Designing a minibinder against a Nautiliaceae dinitrogenase iron-molybdenum cofactor biosynthesis domain-containing protein

Target sequence: MKIVITSNGEFIGSKFCPHFEECKYLIVYDTKTKLYGARKSPSFNTKNILTLTKFLKQIYIKNIITGKKINDKFFKVFIPTKKDITVEEAIIDFLESYNF

Starting minibinder, 85 residues: SDEEQRAKLIAALEEIRENGKDSKRFQIFADLWLQRAGQPNGSPSNMSKEEKKSLRKVLTAFVADAKKKGKSSSKAEEVLREVLN

Folding the sequences together gives this model.
């Protein structure tokens, strides 16, 4: 399963960014391979939410860790209870909450 | 040197994988940070204050858990003392 985490930086130790379409980086984590990669967010310059949601649909990522709900039923959003955290901490909190 | 510090960090993360097998959190942490340490800026001297804070927090928790269980944590302790001080 691939998830996206909105981030201020390109590393898993970077600060989590709660502002979905305003984030500078997207961290893509694959729970099966345990691998992650980073890319600049396509919406960073415009702050346009539709630019980001369209991009995520094109790469078929439904699970998002960010700071607000997204008004689009395609996505399943996890909102960390604490926002002053790193991307790595957000991933761990999500995976613990996801554990069936 | 940067390469010595990176090697110490990698060794500590591998110690977590070996001696923290009972903890899903420690395994996820080790997997994520082993990949981070392998990146071009993967030495501790290139890490942000936030990255180092996260490393110290989890290494400290691992050391406490390993000592409670009678398992080795010496490589994690070395990183806390010499790399992330």

The site on this Nautiliaceae protein combines a loop (Phe11, Ile12, Gly13), strand residues (Tyr29, Lys34, Leu35, Tyr36) and a helix that mixes hydrophobic side chains (Ile91, Ile92, Leu95) with acidic ones (Glu88, Glu89, Asp93, Glu96). The binder lays its second helix across all three, while its third helix meets the loop and the target's Glu88 and Glu89.

All structures here are computer models, and the effects on binding are predicted from them, not measured. Each mutant is made from and compared with the current lead, the best design so far.

1. D31S is expected to leave binding about the same, so the starting design remains the current lead. Aspartate and serine at this position on the binder's second helix both only graze the target's Lys34, which suggests that the negative charge contributes little in this design.

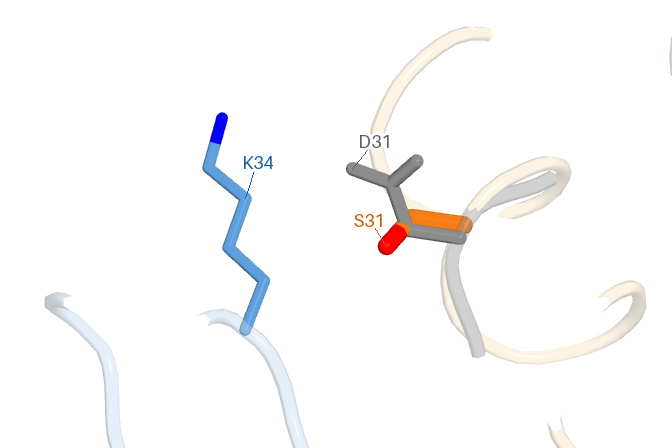
D31S beside target Lys34, with the old side chain in gray, the new one in orange and the target in blue. In every panel, a dashed line is a polar contact in that particular model; the description keeps to bonds found in a majority of the models.

2. F29W is expected to give a stronger binder and becomes the current lead. On the second helix, phenylalanine rests against the target's Glu88, whereas tryptophan hydrogen-bonds to it and reaches target Ile92. The larger ring and its NH donor may explain the gain, though contacts also change nearby: the binder's backbone gains hydrogen bonds to target Tyr36, and its Arg25 loses a salt bridge to target Asp93.

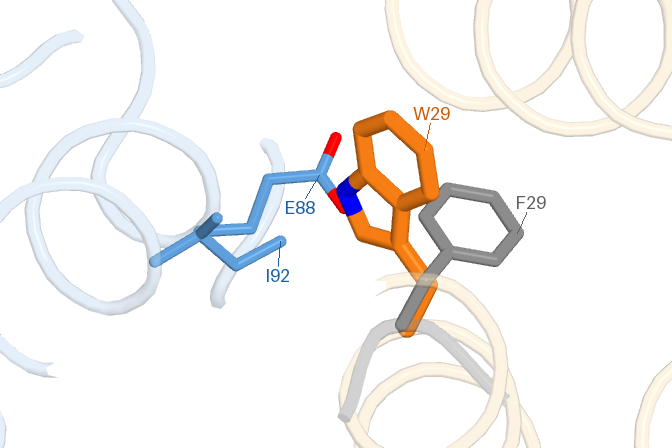
F29W with target Glu88 and Ile92.

3. K24I/L32K is expected to be a far weaker binder and is dropped. In the current lead, Lys24 touches the target's Phe100 and hydrogen-bonds to its backbone, while Leu32 sits among target Ile12, Tyr29, Tyr36 and Glu88. The mutant cannot be placed reliably on the target. Burying a charge in that largely hydrophobic pocket is a plausible cause, but the two edits are not separated.

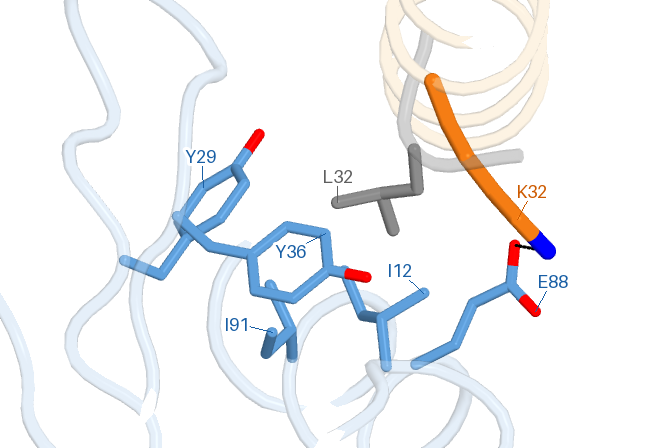
L32K among target Ile12, Tyr29, Tyr36, Glu88 and Ile91.

4. With L32Y/V63I, a weaker binder is expected, and the current lead stands. Tyr32 keeps the target's Ile12 and Tyr36 but exchanges Tyr29 and Glu88 for Phe11. The binder shifts, and its Arg25 loses the salt bridge to target Glu96. Position 63, on the third helix, has no consistent target contact before or after, so tyrosine's bulk is the likelier, though unproven, cause.

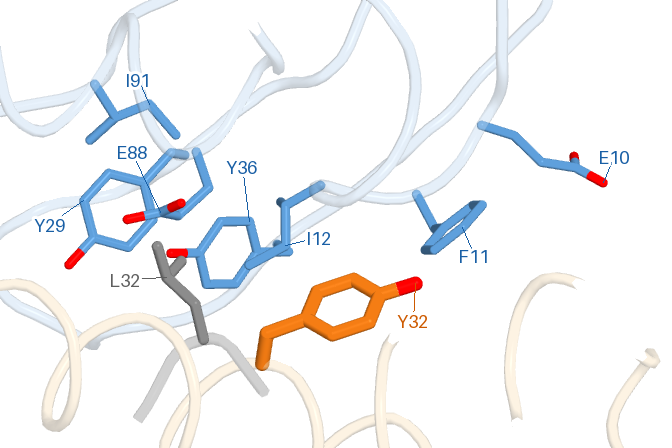
L32Y with nearby target residues, including Phe11, Ile12, Tyr29, Tyr36 and Glu88.

5. The L32W/S54T mutant is expected to bind much more weakly, and neither edit is kept. It replaces both the pocket leucine and a third-helix serine that hydrogen-bonds to target Glu88, and no dependable binding arrangement emerges. Tryptophan may be too large for the pocket, although threonine could share the blame.

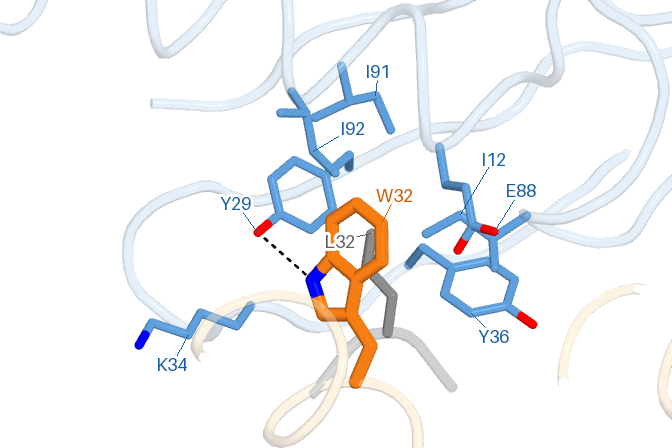
L32W with nearby target residues, including Ile12, Tyr29, Tyr36 and Glu88.

6. Q35F is expected to make a weaker binder and is set aside. Both side chains lie against the target's strand residues Leu35 and Tyr36, but only glutamine can hydrogen-bond to the Tyr36 backbone. That exposed backbone probably favors a polar partner. The binder's Trp29 also loses its hydrogen bond to target Glu88.

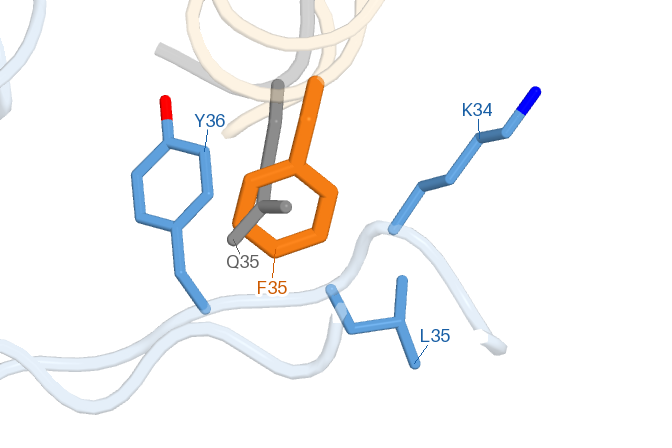
Q35F beside target Lys34, Leu35 and Tyr36.

7. S54R yields what is expected to be a stronger binder, so the current lead now carries F29W/S54R. Serine offers a hydrogen bond to target Glu88; arginine extends along Thr86, Glu88 and Glu89 and forms salt bridges with both glutamates. A long, positive side chain appears to suit this acidic patch, even though the binder's Lys57 gives up its own bridge to Glu89.

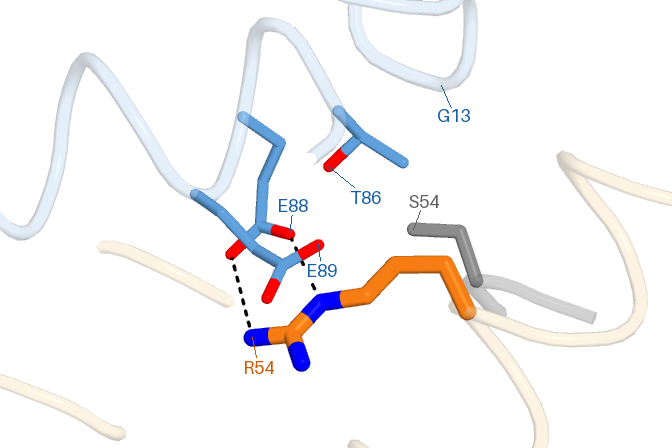
S54R with target Gly13, Thr86, Glu88 and Glu89.

8. For K24L, the expectation is a weaker binder, and the current lead is unchanged. Lys24, on the second helix, leans on the target's terminal Phe100, while leucine finds no lasting contact. The binder's Trp29 also stops packing against target Glu88. Either loss could matter in this background.

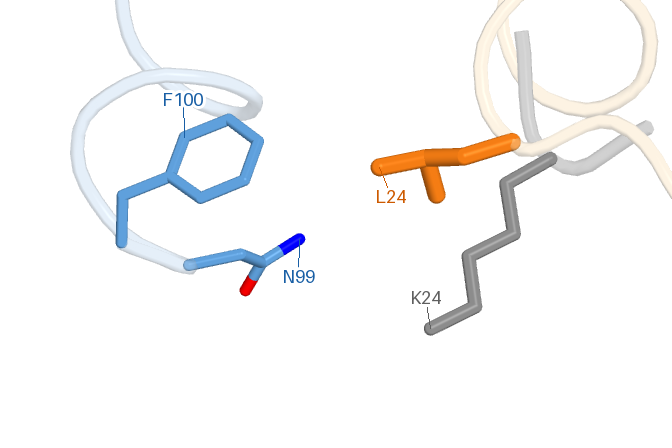
K24L near target Asn99 and Phe100.

9. W29Y/L32Y is expected to be a much weaker binder and is not carried forward. The edits remove the tryptophan that engages target Glu88 and Ile92, along with the pocket leucine, and the mutant has no trustworthy pose. This fits the poor showing of Tyr32 in mutant 4, but neither case tests it alone.

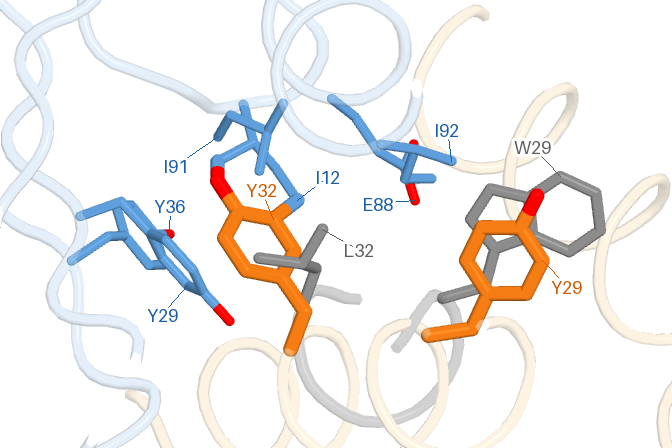
W29Y/L32Y with target Ile12, Tyr29, Tyr36, Glu88, Ile91 and Ile92.

10. K24L/W29F is expected to be a stronger binder and takes over as the current lead, retaining Arg54. Leu24 now contacts target Phe100, as lysine did. The restored Phe29 rests on target Glu88 without tryptophan's hydrogen bond or Ile92 contact, while the binder's Arg25 regains its bridge to target Asp93 and its Leu32 regains target Ile12. This design differs from mutant 8 only at position 29, so phenylalanine is favored alongside Leu24 and Arg54, reversing the preference in mutant 2. Whether Leu24 itself helps is unresolved.

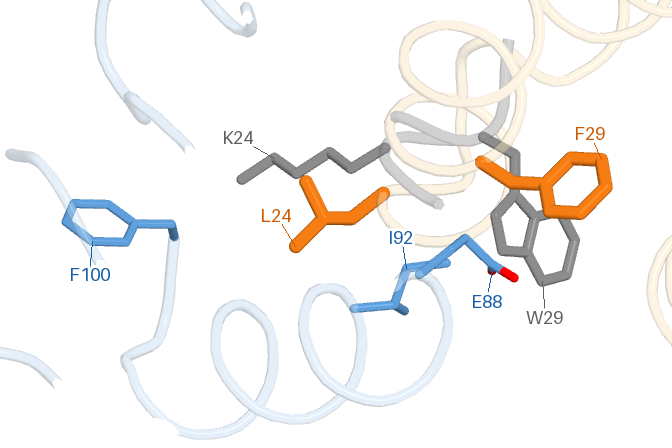
K24L/W29F with target Glu88, Ile92 and Phe100.

11. A far weaker binder is expected from L32F, so leucine stays. Phenylalanine touches the same target residues: Ile12, Tyr29, Tyr36, Glu88 and Ile91. However, the hydrogen bonds to target Tyr36 from its own backbone and from binder Gln35 disappear, as does a salt bridge between binder Asp31 and target Lys34. The ring may push the helix out of alignment with the strand, and new polar contacts elsewhere evidently do not compensate.

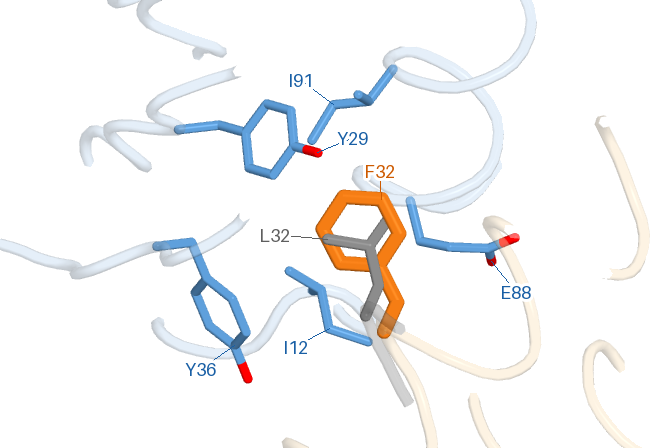
L32F among target Ile12, Tyr29, Tyr36, Glu88 and Ile91.

12. L32H is expected to weaken binding greatly and is discarded. The mutant has no reliable pose from which to read new contacts. A flat, polar imidazole is probably a poor substitute for leucine among the pocket's isoleucines and tyrosines.

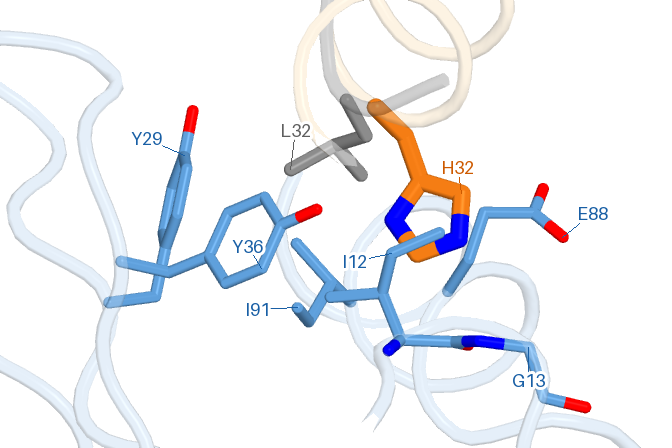
L32H overlaid on the current lead's pose, with target Ile12, Gly13, Tyr29, Tyr36, Glu88 and Ile91.

13. The R25V mutant is expected to be a much weaker binder, and the current lead holds. From the second helix, Arg25 lies against the target's Ile92 and Glu96 and forms salt bridges with Asp93 and Glu96. Valine retains only the Ile92 contact, pointing to lost charge pairing or reach as the cost.

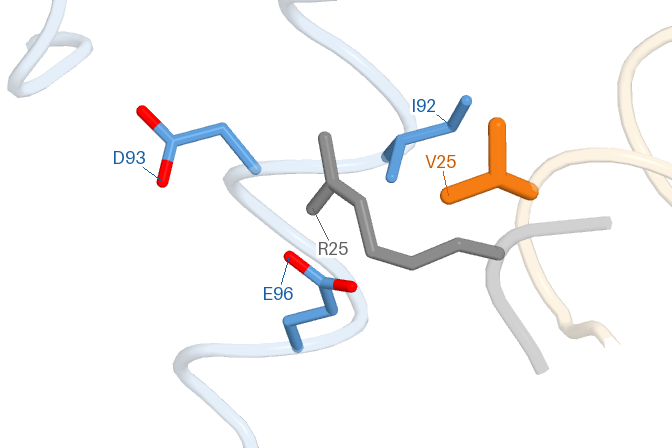
R25V facing target Ile92, Asp93 and Glu96.

14. With R25Y, binding is again expected to be far weaker, so arginine is retained. Tyrosine is much larger than valine, yet it too touches only target Ile92 and cannot replace the salt bridges. Together, the two mutants suggest that this acidic stretch needs positive charge, which bulk cannot replace.

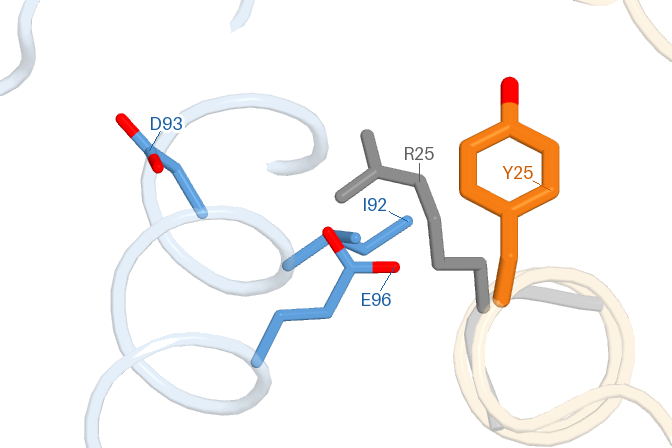
R25Y facing target Ile92, Asp93 and Glu96.

15. I28S/W33I is expected to produce a far weaker binder and is not kept. On the current lead's second helix, Ile28 covers target Ile92 and Leu95, while Trp33 spans target Ile12, Gly13 and Glu88 and hydrogen-bonds to the last. The mutant cannot be positioned with confidence. Both edits shrink a hydrophobic side chain, and either could be responsible.

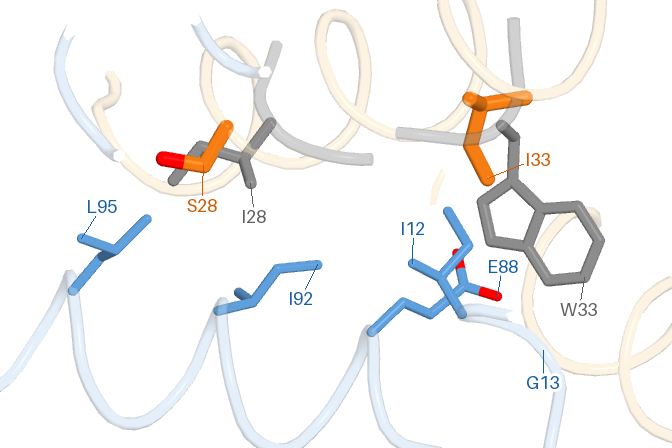
I28S/W33I with target Ile12, Gly13, Glu88, Ile92 and Leu95.

16. E51L is expected to be a much weaker binder, leaving the current lead in place. Glu51, on the third helix, rests against target Gly13, and the leucine mutant yields no dependable pose. That modest contact does not explain so large an effect.

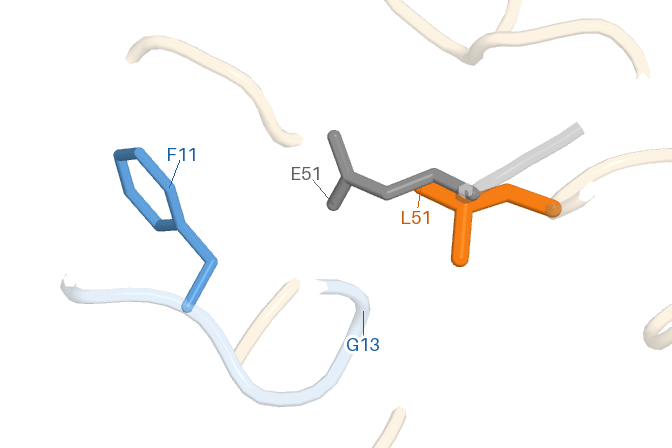
E51L near target Phe11 and Gly13.

17. I28L/M47L is expected to bind about as well as the current lead and does not replace it. Leu28 covers target Ile92 and Leu95 just as isoleucine does, suggesting that this patch accepts either shape. Position 47 lies in a binder loop and makes no persistent target contact with either side chain.

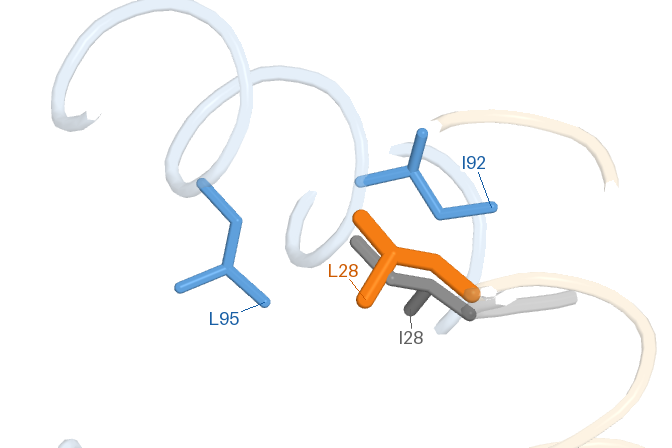
I28L against target Ile92 and Leu95.

18. From W33Y, a weaker binder is expected, and tryptophan stays. Tyrosine still touches target Ile12 and Glu88 but loses the contact with Gly13 and the hydrogen bond to Glu88. The broader indole seems better shaped to span the target's loop and helix.

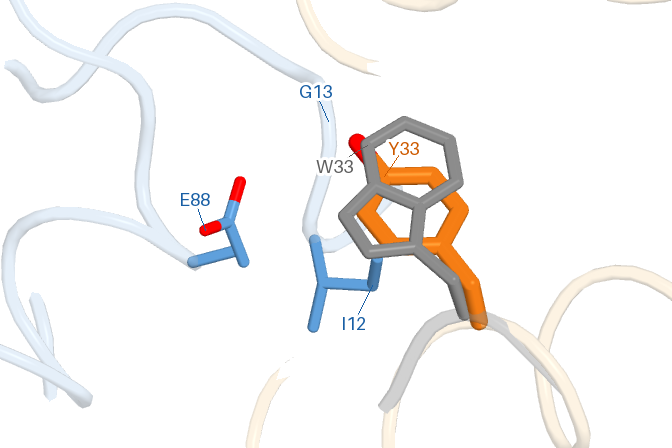
W33Y with target Ile12, Gly13 and Glu88.

19. L32I is expected to give a far weaker binder and is dropped. Isoleucine keeps target Ile12, Tyr29 and Glu88 but loses Tyr36 and Ile91, as well as the backbone hydrogen bond to Tyr36. The neighboring binder Trp33 also loses target Ile12. Because leucine and isoleucine are isomers, the position of the branch probably matters: next to the backbone, it alters reach and is less favorable in a helix.

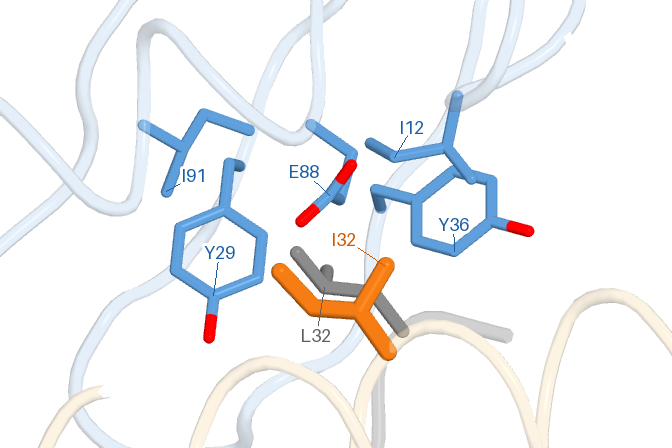
L32I among target Ile12, Tyr29, Tyr36, Glu88 and Ile91.

The best design overall is mutant 10, which differs from the start by K24L/S54R, since position 29 has returned to phenylalanine. Its interface is modelled with confidence, and it is expected to be a far stronger binder than the starting design.

Final sequence: SDEEQRAKLIAALEEIRENGKDSLRFQIFADLWLQRAGQPNGSPSNMSKEEKKRLRKVLTAFVADAKKKGKSSSKAEEVLREVLN

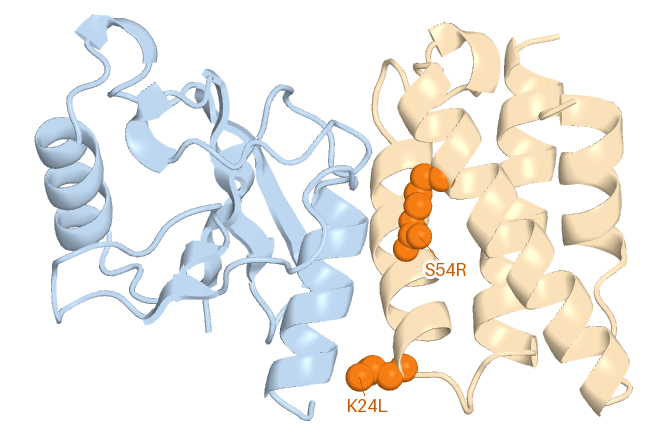
The final complex, with the target in pale blue, the binder in pale orange and the side chains changed by K24L/S54R as orange spheres.

Against this target, the predictions favor a closely fitted hydrophobic center flanked by positive charge. At the center is the binder's Leu32, among target Ile12, Tyr29, Tyr36, Glu88 and Ile91. On the flanks, binder Arg25 pairs with target Asp93 and Glu96, and binder Arg54 with target Glu88 and Glu89.

Around the center, they favor tryptophan at binder position 33 to span loop and helix, glutamine at 35 to hydrogen-bond to the target's strand, and isoleucine or leucine at 28 over target Ile92 and Leu95. Glutamate is preferred to leucine at 51, for unclear reasons. Position 29 takes phenylalanine or tryptophan depending on the rest of the design, so it is best judged together with positions 24 and 54.

The changes to avoid, by these predictions, are removing the charge at binder position 25, giving up the hydrogen bonds at 33 and 35, and replacing Leu32. There, phenylalanine, histidine and even isoleucine are each expected to weaken binding sharply, so hydrophobicity appears to be insufficient without a matching shape.